# Redesigning a nanobody against a YlxM family protein

The target is a YlxM family DNA-binding protein from Galactobacillus timonensis.

Target sequence: MMLDKITANALLDYYGNLLTERQRTLCRYYFEEDLSYQEIAENEGISRTAVYDTISVSRTQLENYESVLHLYGNAQRRNALYEALDNATTDPAVKNIVNQLRKIETEGE

Starting nanobody, numbered sequentially along the chain: DVQLVESGGGLVQPGGSLRLSCAASESISRLNYVAWYRQGPGEQRELVAVITNKGSTAYADSVKGRFTISRDNAKNMVYLLMSNLRPEDTAVYYCNREDPGPWGQGTQVTVSS

A model of the two together, with the target as the first chain:
């Protein structure tokens, strides 16, 4: 459950704007704000079943986007390589290049 | 922030084609993705197609096989080629990025005989 929410939040950061506004809102309540299905249902004036179904569909959609677009998986692979390179060297010039690469990952440019 | 402006909409007959353009104010290679959306009368905005900075694409089921998203980094343009258009494709089309700013005016596509 906790690992699932961590991964879901990462996918939501990458792909949330590809969901409908309703899907995004309910997913933020559940994965980011850690509200229960019941609390979300009360806040939104809908059934708990409707909340569960919307979040379930949204999770499937996020996983499908990742399976095709690979933004999250590719970032994880690059960061692992940066860590390996940083650990394999003592050269400050190389470490500086690794730090520049890491900055690109977090700012987008 | 990168600004995105839509153009290329118009009136077209069923079965026709149009190419929509999304012009960026700065380099699109910095964006993780650019996506096209559409909003029909009285409907919620829905995803149509997305293209990543590496060229990977995904499409809504309703347009798969008929629409093609592409990018031209040199011109800072993203395109949506729409083929075999149907009346249900009638909508205002928008492009936006992963971390969206305000939605633009969009470009109207009307498919009618």
């Amino acid at each position: 459950m906790m690992l699932d929410k961590i991964t879901a939040n990462a996918l939501l950061d990458y792909y949330g704007n590809l969901l409908t506004e309703r899907q995004r809102t309910l997913c933020r309540y559940y994965f980011e704000e850690d509200l229960s299905y019941q609390e979300i249902a009360e806040n939104e004036g809908i059934s708990r079943t409707a909340v569960y179904d919307t979040i379930s569909v949204s999770r499937t959609q996020l996983e499908n986007y990742e399976s095709v677009l690979h933004l999250y998986g590719n970032a994880q692979r690059r960061n692992a390589l940066y860590e390996a390179l940083d650990n394999a060297t003592t050269d400050p010039a190389v470490k500086n290049i690794v730090n520049q690469l890491r900055k690109i990952e977090t700012e987008g440019e | 922030d990168v600004q995105l402006v839509e153009s290329g909409g118009g009136l077209v007959q069923p079965g026709g084609s149009l190419r929509l353009s999304c012009a960026a104010s700065e380099s699109i290679s910095r964006l993780n993705y650019v996506a096209w959306y559409r909003q029909g009368p009285g409907e919620q905005r829905e995803l149509v197609a997305v293209i990543t900075n590496k060229g990977s694409t995904a499409y809504a089921d309703s347009v798969k096989g008929r629409f093609t998203i592409s990018r031209d980094n040199a011109k800072n343009m993203v395109y949506l080629l729409m083929s075999n258009l149907r009346p249900e494709d009638t909508a205002v089309y928008y492009c936006n990025r992963e971390d969206p700013g305000p939605w633009g005016q969009g470009t109207q596509v009307t498919v009618s005989s």

Every structure and binding outcome here is a computed prediction, untested by experiment.

## Y33F

The first candidate, Y33F in CDR1, is predicted to be harmful. The original tyrosine rests against target L18. Phenylalanine lacks only its hydroxyl, yet the model no longer places the nanobody reliably, which the old contact does not explain.

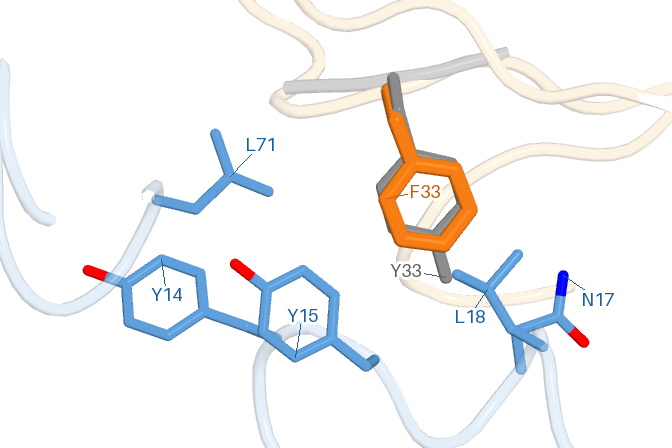
Y33F near target Y14, N17 and L18, with the old side chain gray, the new one orange and target residues blue. Dashes in these pictures mark polar contacts in a single prediction; the description keeps to bonds found in a majority of the models.

## R30Y, N32L and A35M

With R30Y, N32L and A35M in CDR1, the modelled interaction gets weaker. Originally, R30 has no consistent partner, N32 lies against target L71, and A35 grazes target L18. The more hydrophobic loop yields no dependable binding mode, and no single replacement can be blamed.

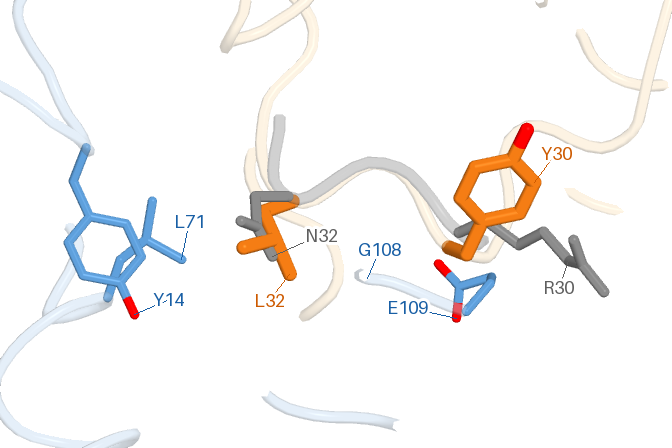
R30Y and N32L overlaid on the earlier pose, near target Y14, L71 and E109.

## A58L

A58L in CDR2 is expected to enhance affinity greatly. Alanine only just reaches target V68 and L69, whereas leucine nestles against both and against target Y65. The longer side chain probably buries a hydrophobic patch that a methyl group leaves uncovered. This candidate becomes the baseline.

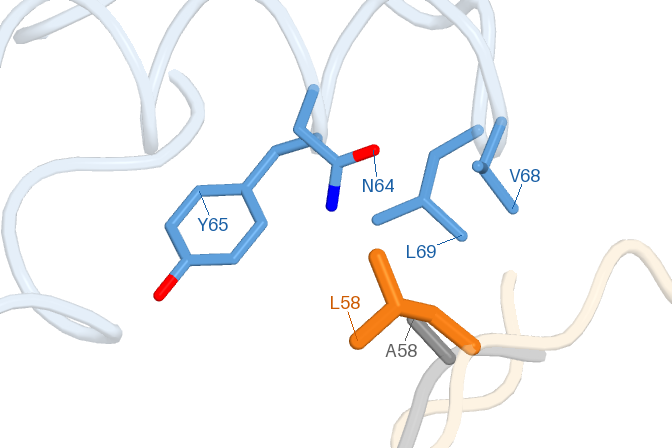
A58L beside target Y65, V68 and L69.

## N32F, A35V and P100H

Combining N32F and A35V in CDR1 with P100H in CDR3 is predicted to be harmful. F32 trades target L71 for Y14 and E109, V35 presses more fully on target L18, and H100 meets target N17 as proline did. However, the nanobody's framework L47 loses target Y65, a cost that may outweigh the new packing.

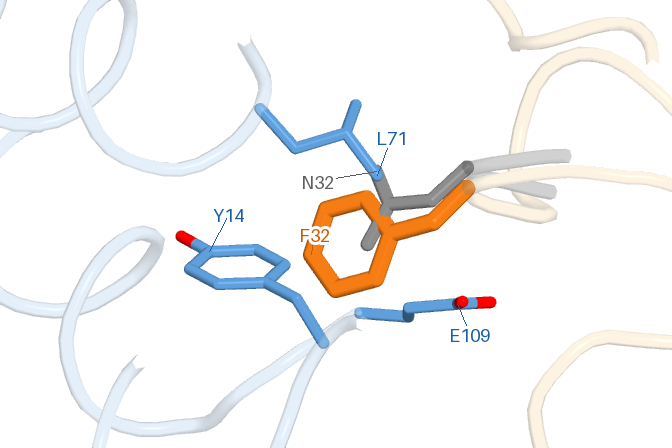
N32F with target Y14, L71 and E109.

## K54L, E98F and D99L

The modelled interaction becomes much weaker with K54L in CDR2 and E98F and D99L in CDR3. Position 54 still skims target N74. F98 keeps its backbone hydrogen bond to target N17 and adds packing there and on Y14, while L99 leans on target E109. Hydrophobic groups may suit these partly polar surroundings poorly, but the contacts show no clear cause.

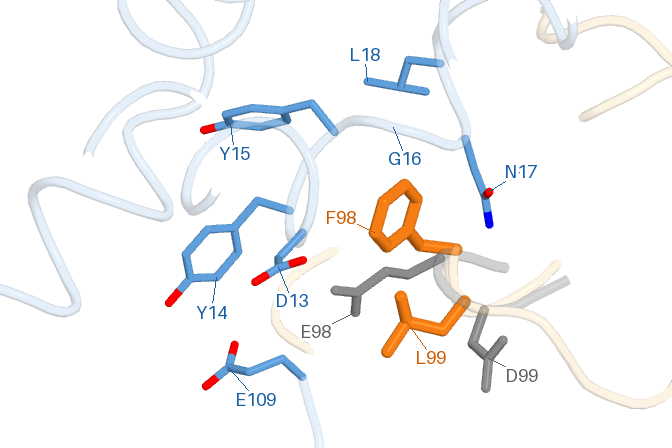
E98F and D99L near target Y14, N17 and E109.

## S56R

S56R in CDR2 is expected to reduce affinity. Serine sits against target L69, and arginine keeps that contact while extending to target H70. The extra reach brings no hydrogen bond here, so it may not repay the cost of ordering a long, charged side chain.

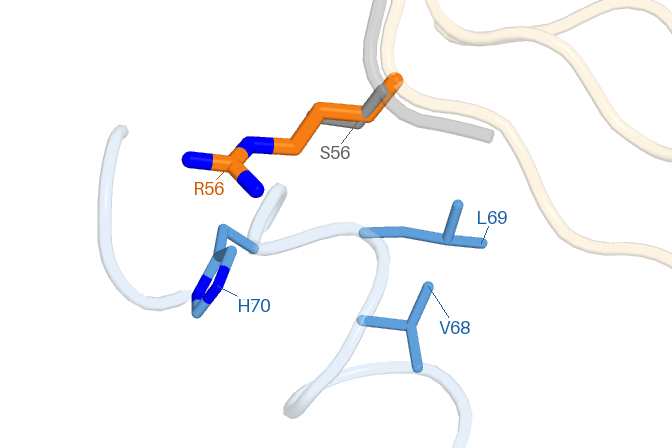
S56R alongside target V68, L69 and H70.

## N32L, S56Q and T57A

N32L in CDR1, together with S56Q and T57A in CDR2, is predicted to be very harmful. L32 switches from target L71 to Y14. Q56 stays on target L69, and A57 brushes target V68 and L69 just as threonine did. These modest differences do not account for so large a drop.

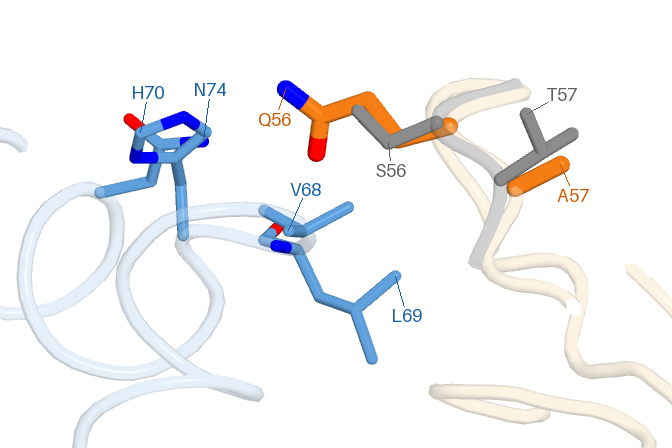
S56Q and T57A near target V68, L69 and H70.

## K54N

K54N in CDR2 is predicted to be harmless, with no real gain. Lysine's glancing contact with target N74 disappears, the nanobody shifts, and its L47 lets go of target Y65. The lysine apparently contributes little, and the baseline keeps A58L as its only replacement.

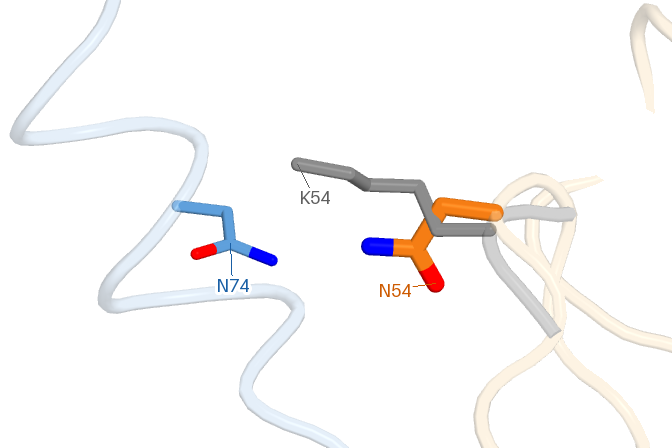
K54N and target N74.

## Y33H, T52L and D99S

Y33H, T52L and D99S, spread across the three CDRs, make the modelled interaction far weaker. In the baseline, Y33 covers target L18, T52 fits against target L69 and L71, and D99 lightly meets target N17 and E109. The candidate has no trustworthy placement. A more polar ring at 33 or crowding at 52 could be responsible.

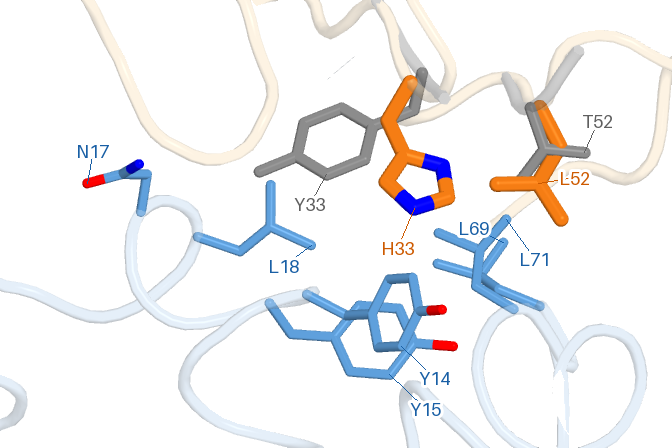
Y33H and T52L overlaid on the earlier pose, near target L18, L69 and L71.

## A35F, N53F and D99S

A sharp reduction in affinity is expected from A35F in CDR1, N53F in CDR2 and D99S in CDR3. The old residues make only marginal contacts: A35 with target L18, N53 with target L71, and D99 with target N17 and E109. The model now cannot settle on a complex, perhaps because a light contact need not mean room for an aromatic ring.

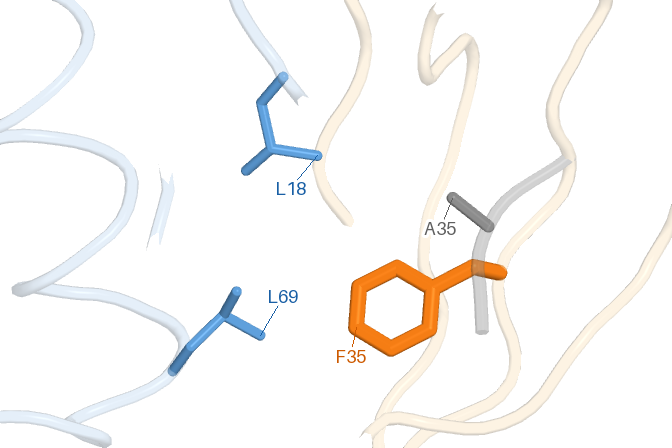
A35F near target L18 and L69.

## N32K, E98D and D99T

With N32K in CDR1 and E98D and D99T in CDR3, the modelled interaction gets stronger. K32 retains target L71, adds target Y14 and forms a salt bridge with target E109. Lysine can do both jobs because its charge sits at the end of a hydrocarbon chain. Position 98 gives up its backbone hydrogen bond to target N17, and T99 makes one instead.

Removing D99's negative charge near target E109 may also help, though the credit cannot be divided. All three replacements join the baseline.

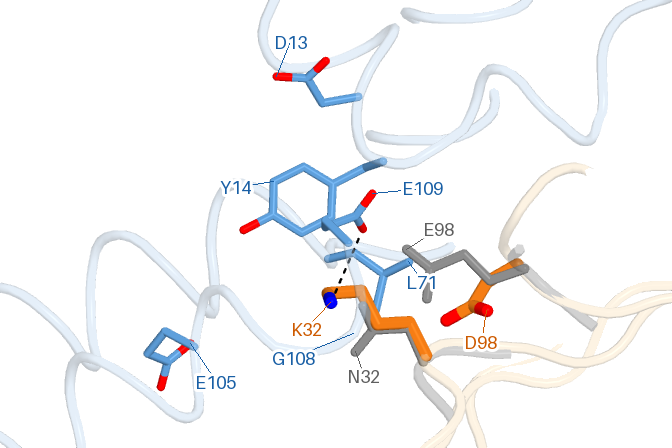
N32K and E98D near target Y14, L71 and E109.

## V50E, L58P and P100N

V50E and L58P in CDR2, with P100N in CDR3, are predicted to be severely harmful. In the baseline, V50 contacts target L18 and L69, L58 covers target Y65, V68 and L69, and P100 grazes target N17. No reliable complex emerges after the change. Plausibly, glutamate puts a charge among hydrophobic groups while proline shortens the reach at 58 and distorts the backbone.

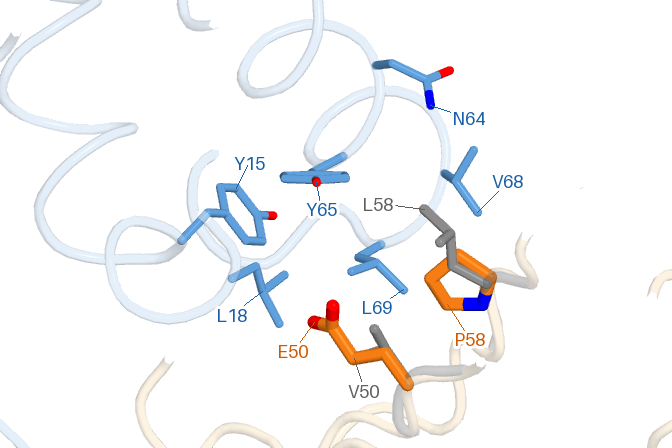
L58P and V50E overlaid on the earlier pose, near target L18, Y65, V68 and L69.

## S56L

The modelled interaction is essentially unchanged by S56L in CDR2. Leucine lies against target L69 as serine does and finds no new partner. Extra hydrophobic bulk seems to buy nothing here, so the baseline keeps serine.

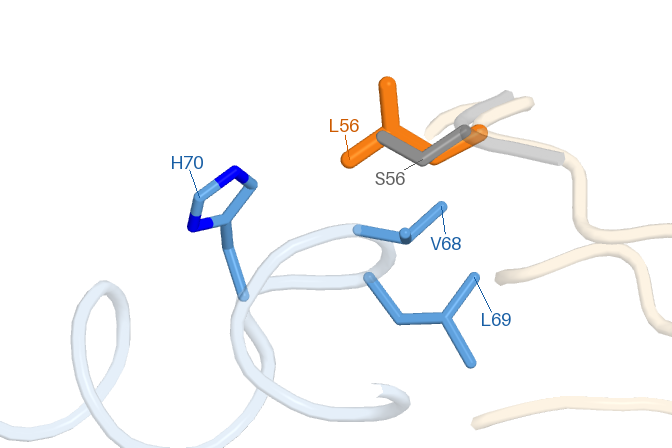
S56L beside target V68, L69 and H70.

## N53T, L58I and R97F

N53T and L58I in CDR2, plus R97F in CDR3, are expected to reduce affinity. T53 loses a faint contact with target L71, while I58 reaches the same patch as leucine. F97 lacks the backbone hydrogen bond that R97 makes to target N17. The nanobody's T99 also loses its bond to that residue, and its V50 separates from target L69. The loosened hold on N17 is a plausible contributor.

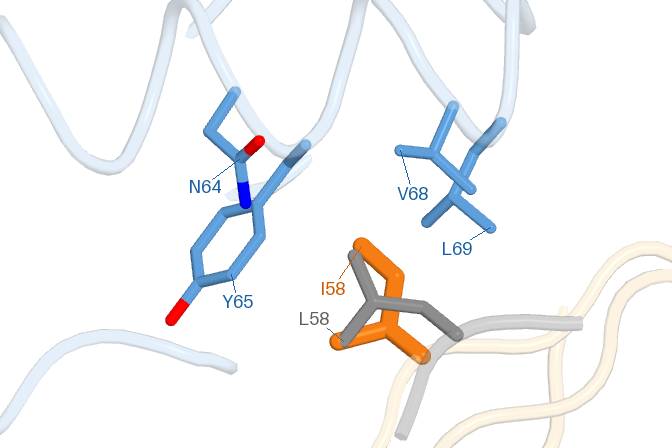
L58I with target Y65, V68 and L69.

## Y33F, K54G and S56R

Y33F in CDR1, with K54G and S56R in CDR2, is predicted to be helpful. F33 stays on target L18, and position 54 has no lasting contact before or after. R56 keeps serine's contact with target L69, lies along target H70, and hydrogen-bonds to both H70 and the backbone of target V68. All three replacements enter the baseline.

Y33F and S56R were each predicted to be harmful alone on earlier baselines, so context evidently matters. Glycine might let CDR2 adjust, but its effect is not isolated.

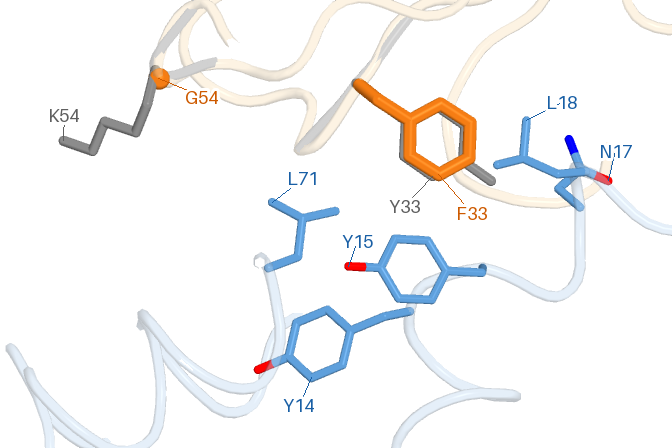
Y33F and K54G, with target Y14, L18 and L71 drawn.

## T99P

The modelled interaction weakens with T99P in CDR3. Threonine's backbone hydrogen bond to target N17 gives way to a contact with target G108. Proline has no amide hydrogen and restricts backbone shape, either of which could explain the lost bond.

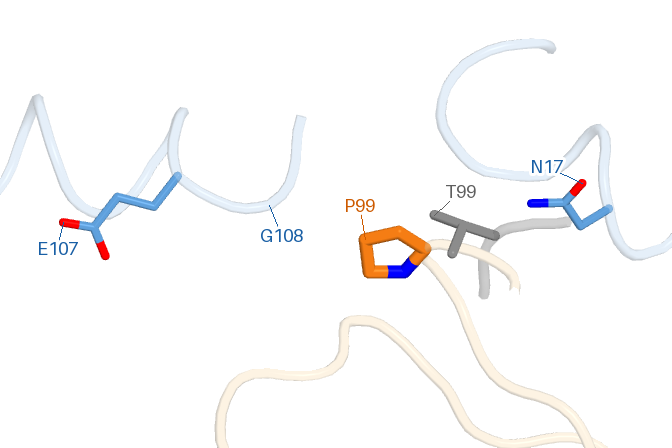
T99P near target N17, E107 and G108.

## T52W

T52W in CDR2 is expected to reduce affinity drastically. Threonine fits against target L69 and L71, but with tryptophan the model finds no convincing arrangement. The large ring system probably overfills this spot.

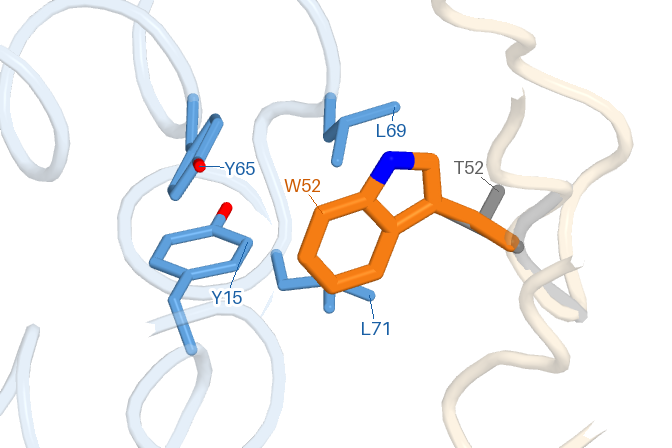
T52W overlaid on the earlier pose, near target Y65, L69 and L71.

## R56N

R56N in CDR2 is predicted to be harmless but no improvement, so arginine stays. Asparagine loses target H70 and the bond to target V68, yet still rests on target L69 and hydrogen-bonds to its backbone. Arginine's particular contacts therefore appear replaceable.

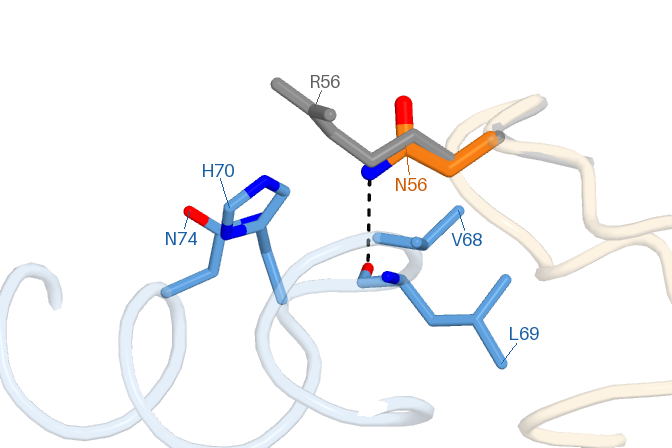
R56N beside target V68, L69 and H70.

## What the target wants

The best design carries N32K, Y33F, K54G, S56R, A58L, E98D and D99T. Its interface is modelled with confidence, and its predicted binding is far stronger than the starting nanobody's.

Final sequence: DVQLVESGGGLVQPGGSLRLSCAASESISRLKFVAWYRQGPGEQRELVAVITNGGRTLYADSVKGRFTISRDNAKNMVYLLMSNLRPEDTAVYYCNRDTPGPWGQGTQVTVSS

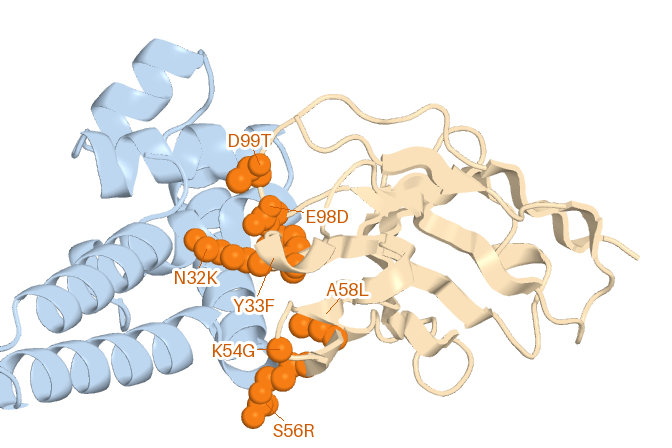
The final complex, with the target pale blue, the nanobody pale orange and side chains that differ from the start as orange spheres.

The predictions favor well-fitted hydrophobic coverage. Leucine at nanobody position 58, against target Y65, V68 and L69, is the clearest single gain. Around it, the nanobody's F33, L47 and V50 cover target L18, while compact T52 fits against target L69 and L71.

They also favor hydrogen bonds to target N17. The nanobody's framework Y37 bonds to that residue's backbone, and its R97 and T99 engage N17 through their own backbones. At nanobody position 56, arginine or asparagine can bond to the target backbone around V68 and L69. Nanobody K32 rests on target Y14, although its salt bridge is not among the final contacts.

The clearest things to avoid in the nanobody are tryptophan at 52 and proline at 99. Evidence from combined replacements also argues, less firmly, against charge at 50, proline at 58 and extra hydrophobic bulk at 35, 53 and 97 to 99.